Designing a minibinder against an mRNA interferase

How does a small helical protein grip a surface where greasy leucine and phenylalanine side chains lie among charged arginines? Covering the first kind sheds water favorably, while covering the second can be costly. The target is an mRNA interferase from a Deltaproteobacteria bacterium.

Target sequence: MAGSSTAVARPRRGDVWLVALDPTVGSEIRKTRPAVIVQNDHSNRTASTTIVAPVTSRARSRLYPNEAFVRAGEGGCRLDSIVLARQIRCVDHARLVRRLGKLRPLTLAAVDRALLITLGLIDL

Starting binder: MAKELLEELWDEVKDEKNASLLEVEQYANVFKAFAKRYGGFAKDAKKILLKLLKRYKSSDSKKILEKAIKAIQ

Structure prediction before any mutation:
């Protein structure tokens, strides 16, 4: 009996997944939307949770330092989008709806920089 | 290992001819950050930024790339 649930693709760092973020409180980003997996892959394989950085469609001509740009079509995002490092969130695997794609290495490096800034590990 | 990462990042952008301004800014930020983290490869990261500066001729792109180049010692 193959564990078909265990044969489902596991999240890997740099993947983009559709993630159910509700319920939320206050200014926390809501809804079911794309998000980048940012947790390390050892933990992605062994833990019941992962860590995501949500994606939203771009509304501005400039990026804040704690944001990374994703071109339309990259990672399964339909529109030009922004990764919101300040909204990183630990989520249970049950919140992961489906895999949309994967970020290119440079885009993931931009996400990494945005995370370091967000966490106070490097200066602007 | 850092050299291999830099080569991977360059491989991604070396053939892109039509990056938007936001993408040029992101390239500049990524290579500047690389140079600051991996000081032994700062000259290599700076060379990449100089190649991008030759490619992206708009005033705004040039300003962004020049700022990043100046930030690297």
């Amino acid at each position: 009996m193959a564990g078909s649930s265990t044969a489902v693709a596991r999240p890997r760092r740099g993947d983009v997944w559709l993630v159910a973020l509700d319920p939320t409180v206050g200014s926390e980003i809501r809804k079911t939307r794309p998000a980048v997996i940012v947790q390390n892959d050892h933990s992605n394989r062994t833990a019941s949770t992962t860590i995501v950085a949500p994606v939203t469609s771009r509304a501005r001509s400039r990026l804040y330092p704690n944001e990374a740009f994703v071109r339309a079509g990259e990672g399964g995002c339909r529109l030009d989008s922004i990764v919101l490092a300040r909204q990183i969130r630990c989520v249970d695997h049950a919140r992961l709806v489906r895999r949309l794609g994967k970020l290119r290495p440079l885009t993931l490096a931009a996400v990494d920089r945005a995370l370091l800034i967000t966490l106070g590990l490097i200066d602007l | 290992m850092a050299k291999e990462l830099l080569e991977e990042l360059w491989d991604e952008v070396k053939d892109e001819k039509n990056a938007s301004l936001l993408e040029v800014e992101q390239y500049a930020n990524v290579f500047k950050a690389f140079a600051k983290r991996y000081g032994g490869f700062a000259k290599d990261a700076k060379k990449i930024l100089l190649k991008l500066l030759k490619r992206y001729k708009s005033s705004d792109s040039k300003k962004i790339l020049e700022k990043a180049i100046k930030a690297i010692q």

All structures and binding changes here are computed predictions, and none has been measured. Each step mutates the incumbent, the best binder so far, and its mutations are carried forward only if predicted binding improves.

1. In which direction does L22I+E23L push binding, given that in helix 2 L22 touches target R58, S61, R62, L63 and F69, while E23 touches F69 and pairs with R71? Predicted binding stays about level. I22 keeps only L63 and F69, and L23 only F69, so the lost contacts seem dispensable in this combination.

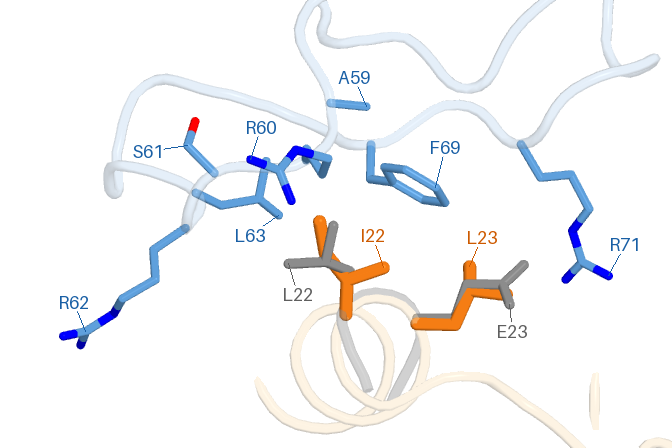
L22I+E23L near target L63, F69 and R71, with old side chains gray, new ones orange and target residues blue. Dashes in these pictures mark polar contacts in a single prediction; the text goes by what most predictions agree on, which may be fewer bonds.

2. Will the target be bound less tightly after S20P, at a loop serine that grazes target F69? Yes, less tightly, by prediction. P20 finds no steady contact. Binder E23 gains a salt bridge to target R104 and binder K32 leaves the like charge of target R113, but neither explains the decline.

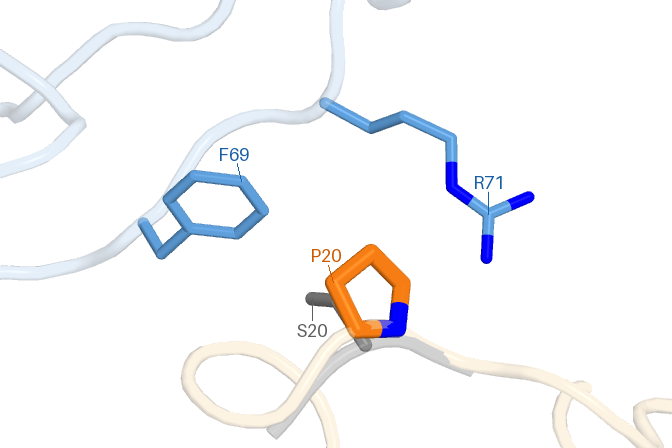
S20P beside target F69 and R71.

3. Can I order V13L+Q26K without losing binding, when V13 in helix 1 touches target L106, and Q26 in helix 2 hydrogen-bonds to the target's F69 backbone while lying against F69 and A110? No, binding is expected to drop sharply. No reliable bound arrangement emerges. Crowding or a buried charge could be responsible.

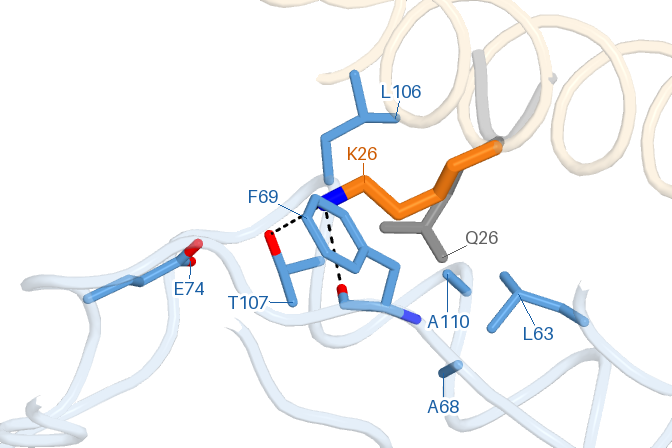
Q26K among target F69, L106 and A110.

4. What follows for target engagement from E16A+E23D, where loop residue E16 and helical E23 both form salt bridges with target R71? Weaker engagement is predicted. D23 keeps the bridge and the contact with target F69, but A16 has no steady partner, and binder E12 slips off target P105. The missing bridge is a plausible cause.

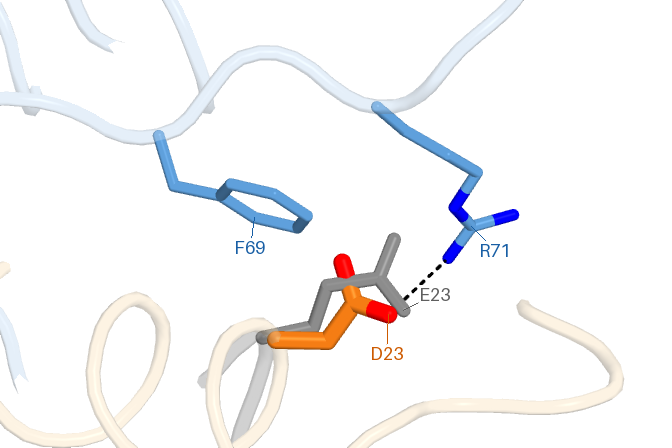
E23D beside target F69 and R71.

5. Does binding get worse or better with N29Y, at a helix 2 residue resting on target R113? Most likely neither, the model says. Y29 keeps R113, reaches target L63 and P65, and hydrogen-bonds to the L63 backbone. Binder E25 and Q26 also meet L63, yet the extra contacts bring no clear gain.

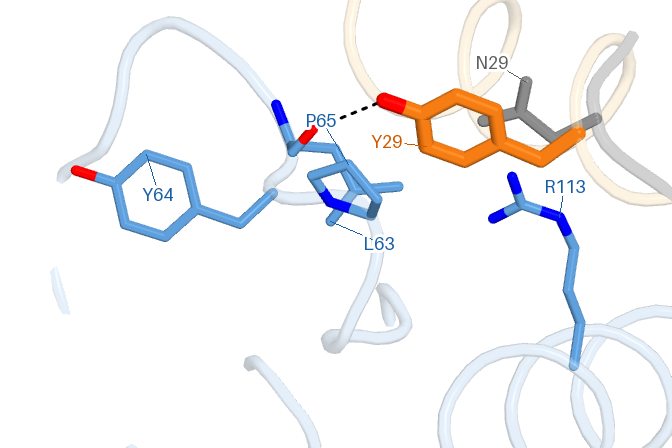
N29Y near target L63, P65 and R113.

6. Which way does E12W+S20D move binding, when E12 in helix 1 lies against target R104, P105 and L106 and hydrogen-bonds to the L106 backbone, and S20 brushes F69? Steeply downward, as modelled. W12 retains only R104, D20 skims target R71, and the binder shifts, breaking its E16 salt bridge. Tryptophan's inability to accept the backbone hydrogen bond may contribute.

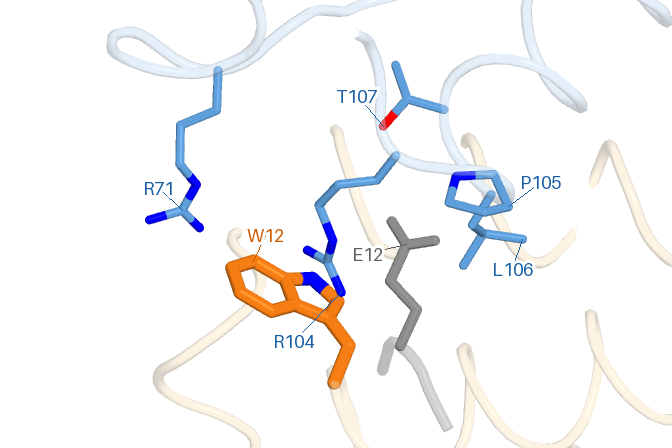
E12W near target R104, P105 and L106.

7. Is the target held less tightly after E12L+A19N, which replaces that same glutamate and a loop alanine just reaching target R71? Yes, far less tightly, in the prediction. L12 touches only target L106. N19 hydrogen-bonds to R71, but binder L9, V13 and E16 each lose a contact, suggesting that E12 helps position helix 1.

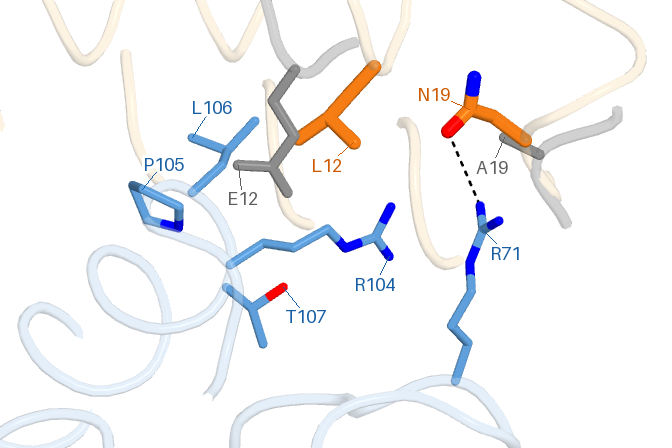
E12L+A19N near target R71, R104 and L106.

8. Is E25Q+Q26N safe to order, given that in helix 2 E25 has no steady partner and Q26 bonds to the backbone of target F69? Yes, predicted binding improves, and this becomes the incumbent. Q25 lies against target L63 and hydrogen-bonds to its backbone, while N26 preserves the old glutamine's contacts. The added bond or the shorter, less flexible amide could account for the gain.

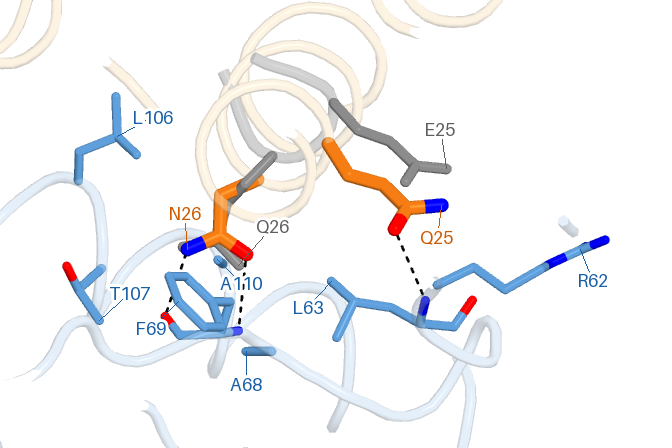
E25Q+Q26N near target L63, F69 and A110.

9. What consequence does E8H+E16L have, where E8 in helix 1 touches target P105 and E16 pairs with target R71? Engagement is computed to be much weaker. H8 still touches P105, whereas L16 only grazes R71 and R104. As in step 4, suspicion falls on the lost salt bridge, though neither step isolates it.

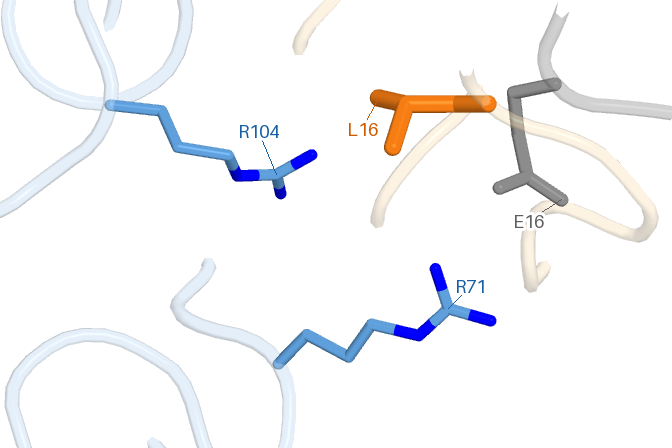
E16L beside target R71 and R104.

10. Is binding worse or better with L22F+F31H, when in helix 2 L22 contacts target R62, L63 and F69, and F31 contacts L106? Much worse, the model predicts, and it cannot place the binder with confidence. Phenylalanine may be too bulky at 22, or histidine too polar at 31.

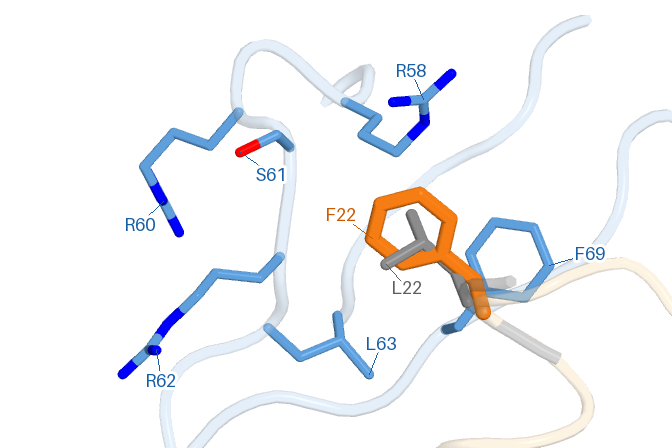
L22F near target R62, L63 and F69.

11. Where does L9A send binding, given that this helix 1 leucine rests on target P105 and L106? Far downward, by prediction. A9 scarcely reaches L106, and binder E8 loses P105. Because the mutation comes alone, it is good evidence that nonpolar bulk is needed here, probably to shield these target residues from water.

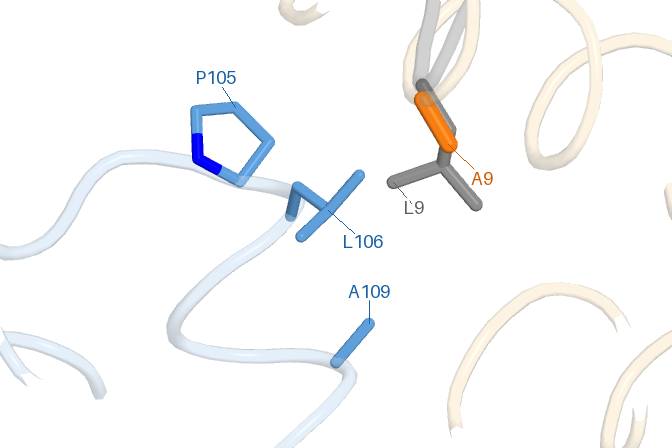
L9A near target P105, L106 and A109.

12. Will the grip loosen with E12K+L22I, when E12 now pairs with target R104 besides bonding to the L106 backbone, and L22 touches R62, L63 and F69? Yes, the predicted grip is far looser, with no trustworthy placement. L22I is tolerated within the pair in step 1, so lysine facing positive R104 is the likelier cause.

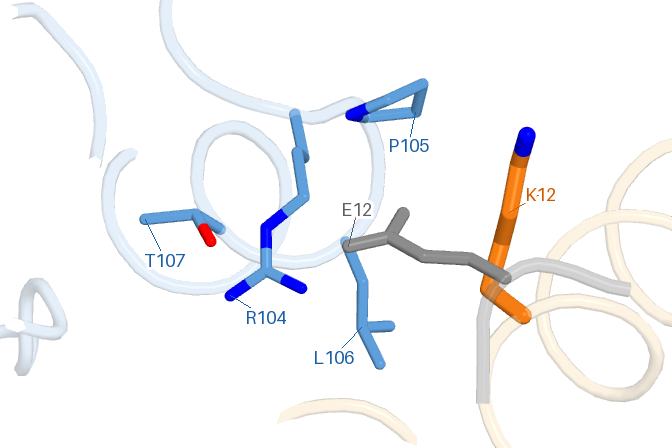
E12K beside target R104, P105 and L106.

13. Can I order S20P on this incumbent without risking binding, with the loop serine still just brushing target F69? Yes, binding is expected to improve, and this becomes the incumbent. P20 settles against F69, although binder E8 leaves target P105 and binder Q25 loses its hydrogen bond. The contrast with step 2 suggests that E25Q+Q26N changes how the loop sits, letting the proline ring meet the aromatic one.

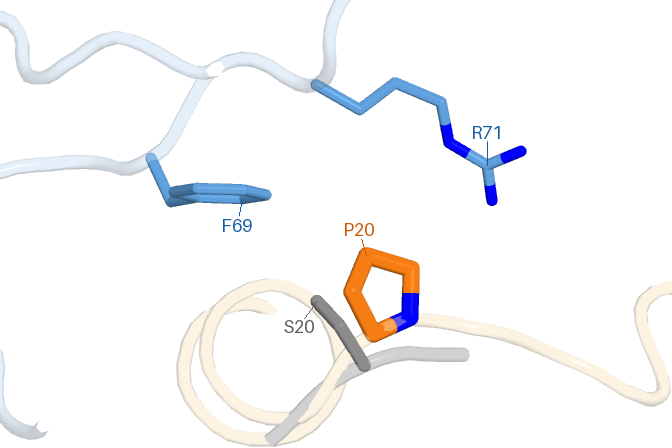
S20P with target F69 and R71.

14. What happens to engagement with Q25L+N26M, where Q25 touches target L63 and N26 bonds to the backbone of target F69? It is predicted to weaken greatly. No convincing complex emerges. Methionine lacks the amide that makes the backbone bond, a reasonable explanation, although L25 may share the blame.

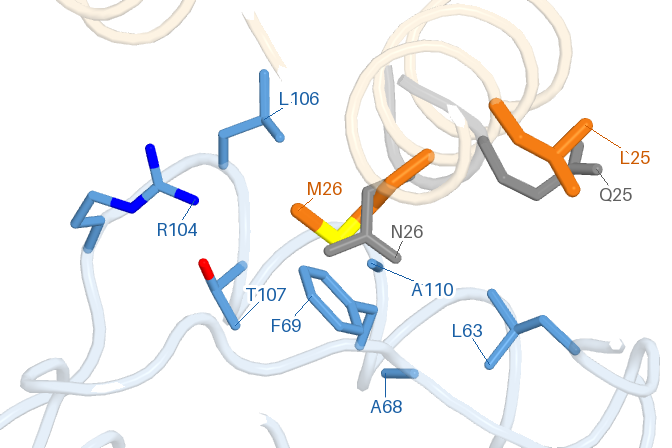
Q25L+N26M near target L63, F69 and A110.

15. Does D44E, at a helix 3 position without a steady target contact, make binding worse or better? Neither, as computed. E44 also finds no partner, as one might expect of a conservative swap away from the interface.

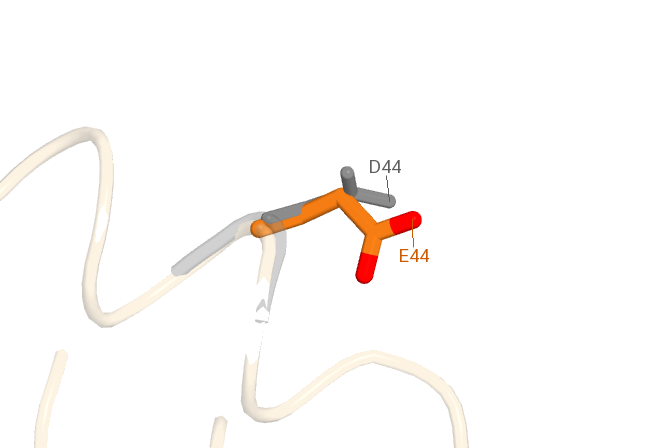
D44E, with no target residue near enough to draw.

16. In which direction does N26D+P20F take binding, when N26 bonds to the backbone of target F69 and P20 leans on that same residue? Sharply downward, in the model, leaving the binder's position uncertain. Aspartate's charged side chain cannot donate a hydrogen bond as asparagine's can, and phenylalanine may crowd the loop. Either could matter.

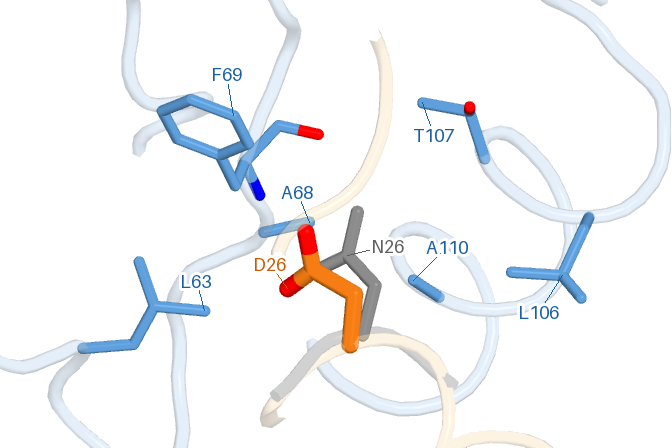
N26D, laid onto the earlier design's pose, near target F69, L106 and A110.

17. Is the target bound less tightly after E16D+P20E, at loop residues that pair with target R71 and rest on F69, respectively? Yes, a large loss is predicted. D16 keeps its bridge. E20 pairs with target R58 but approaches the negative target D80 and gives up F69, plausibly a poor trade.

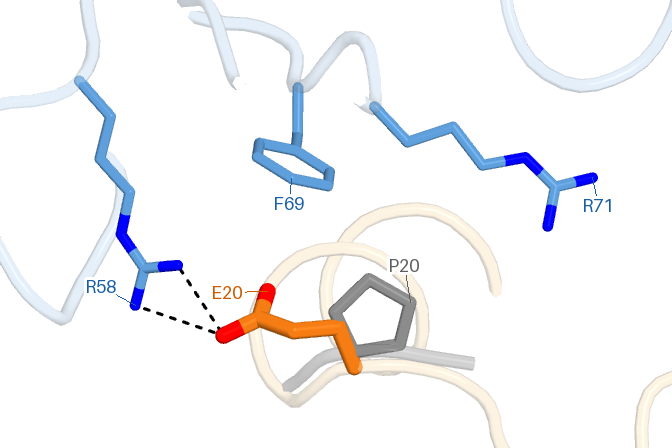
P20E near target R58, F69 and R71.

18. Could I order G39P+K54A without sacrificing binding, given that neither loop residue G39 nor K54 in helix 3 steadily touches the target? Yes, predicted binding holds about steady. The replacements make no lasting contact either, which probably explains the indifference.

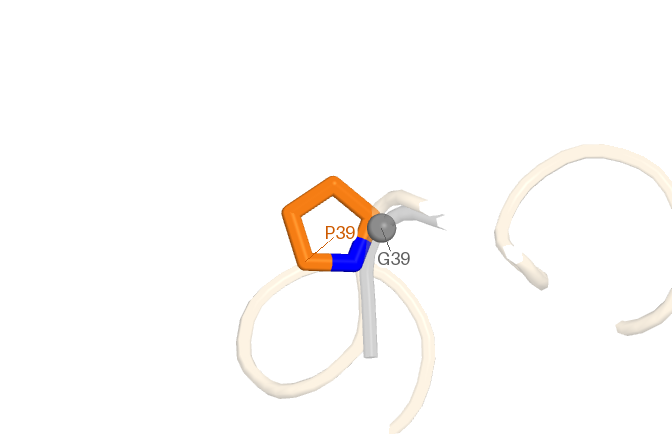
G39P, with no target residue close enough to show.

19. What does Y27R do to engagement, at a helix 2 tyrosine lying against target L106? Much weaker engagement is expected. R27 still touches L106 but brings positive charge near target R71 and R104, and binder V13 loses L106. Repulsion is the likely reason, even though binder E8 regains target P105.

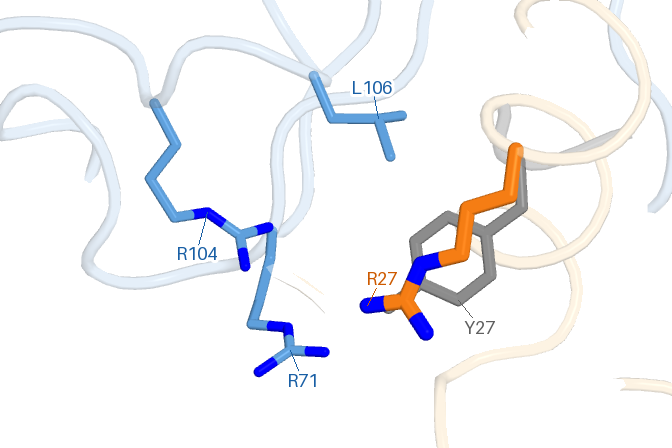
Y27R among target R71, R104 and L106.

The best design overall is the incumbent from step 13, carrying S20P+E25Q+Q26N. It is predicted to bind better than the start, and its interface is modelled with confidence.

Final binder: MAKELLEELWDEVKDEKNAPLLEVQNYANVFKAFAKRYGGFAKDAKKILLKLLKRYKSSDSKKILEKAIKAIQ

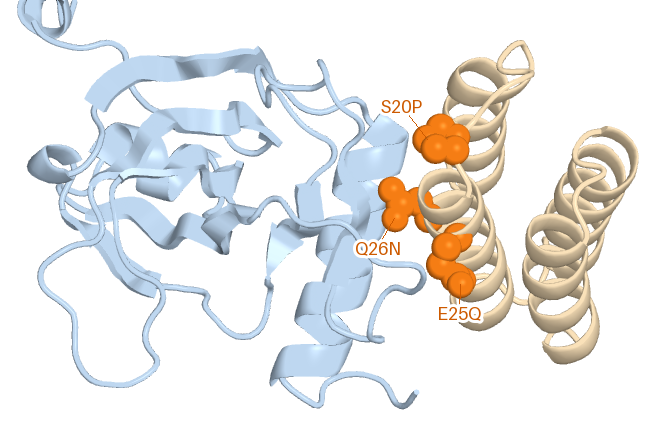
The final complex, with the target pale blue, the binder pale orange and the side chains changed by S20P+E25Q+Q26N as orange spheres.

So what does this target want from a binder? The predictions favor nonpolar cover over two patches. Binder L9, V13, Y27, V30 and F31 surround target L106, with the clearest evidence for a sizeable side chain at 9. Binder P20, L22 and Q25 cover the patch formed by target L63 and F69, though proline helps only in the design that already has Q25 and N26.

They also favor well-placed polar groups on the binder: glutamate at 12 for target R104 and the L106 backbone, glutamate at 16 for target R71, and a neutral amide at 26 for the target's F69 backbone. These preferences are inferred from paired mutations and are therefore less certain.

The predictions argue against trimming L9, removing those polar anchors, or adding positive charge near target R71 and R104. The mutations tried away from the interface change little, and extra contacts, like those of binder Y29, do not by themselves raise predicted binding.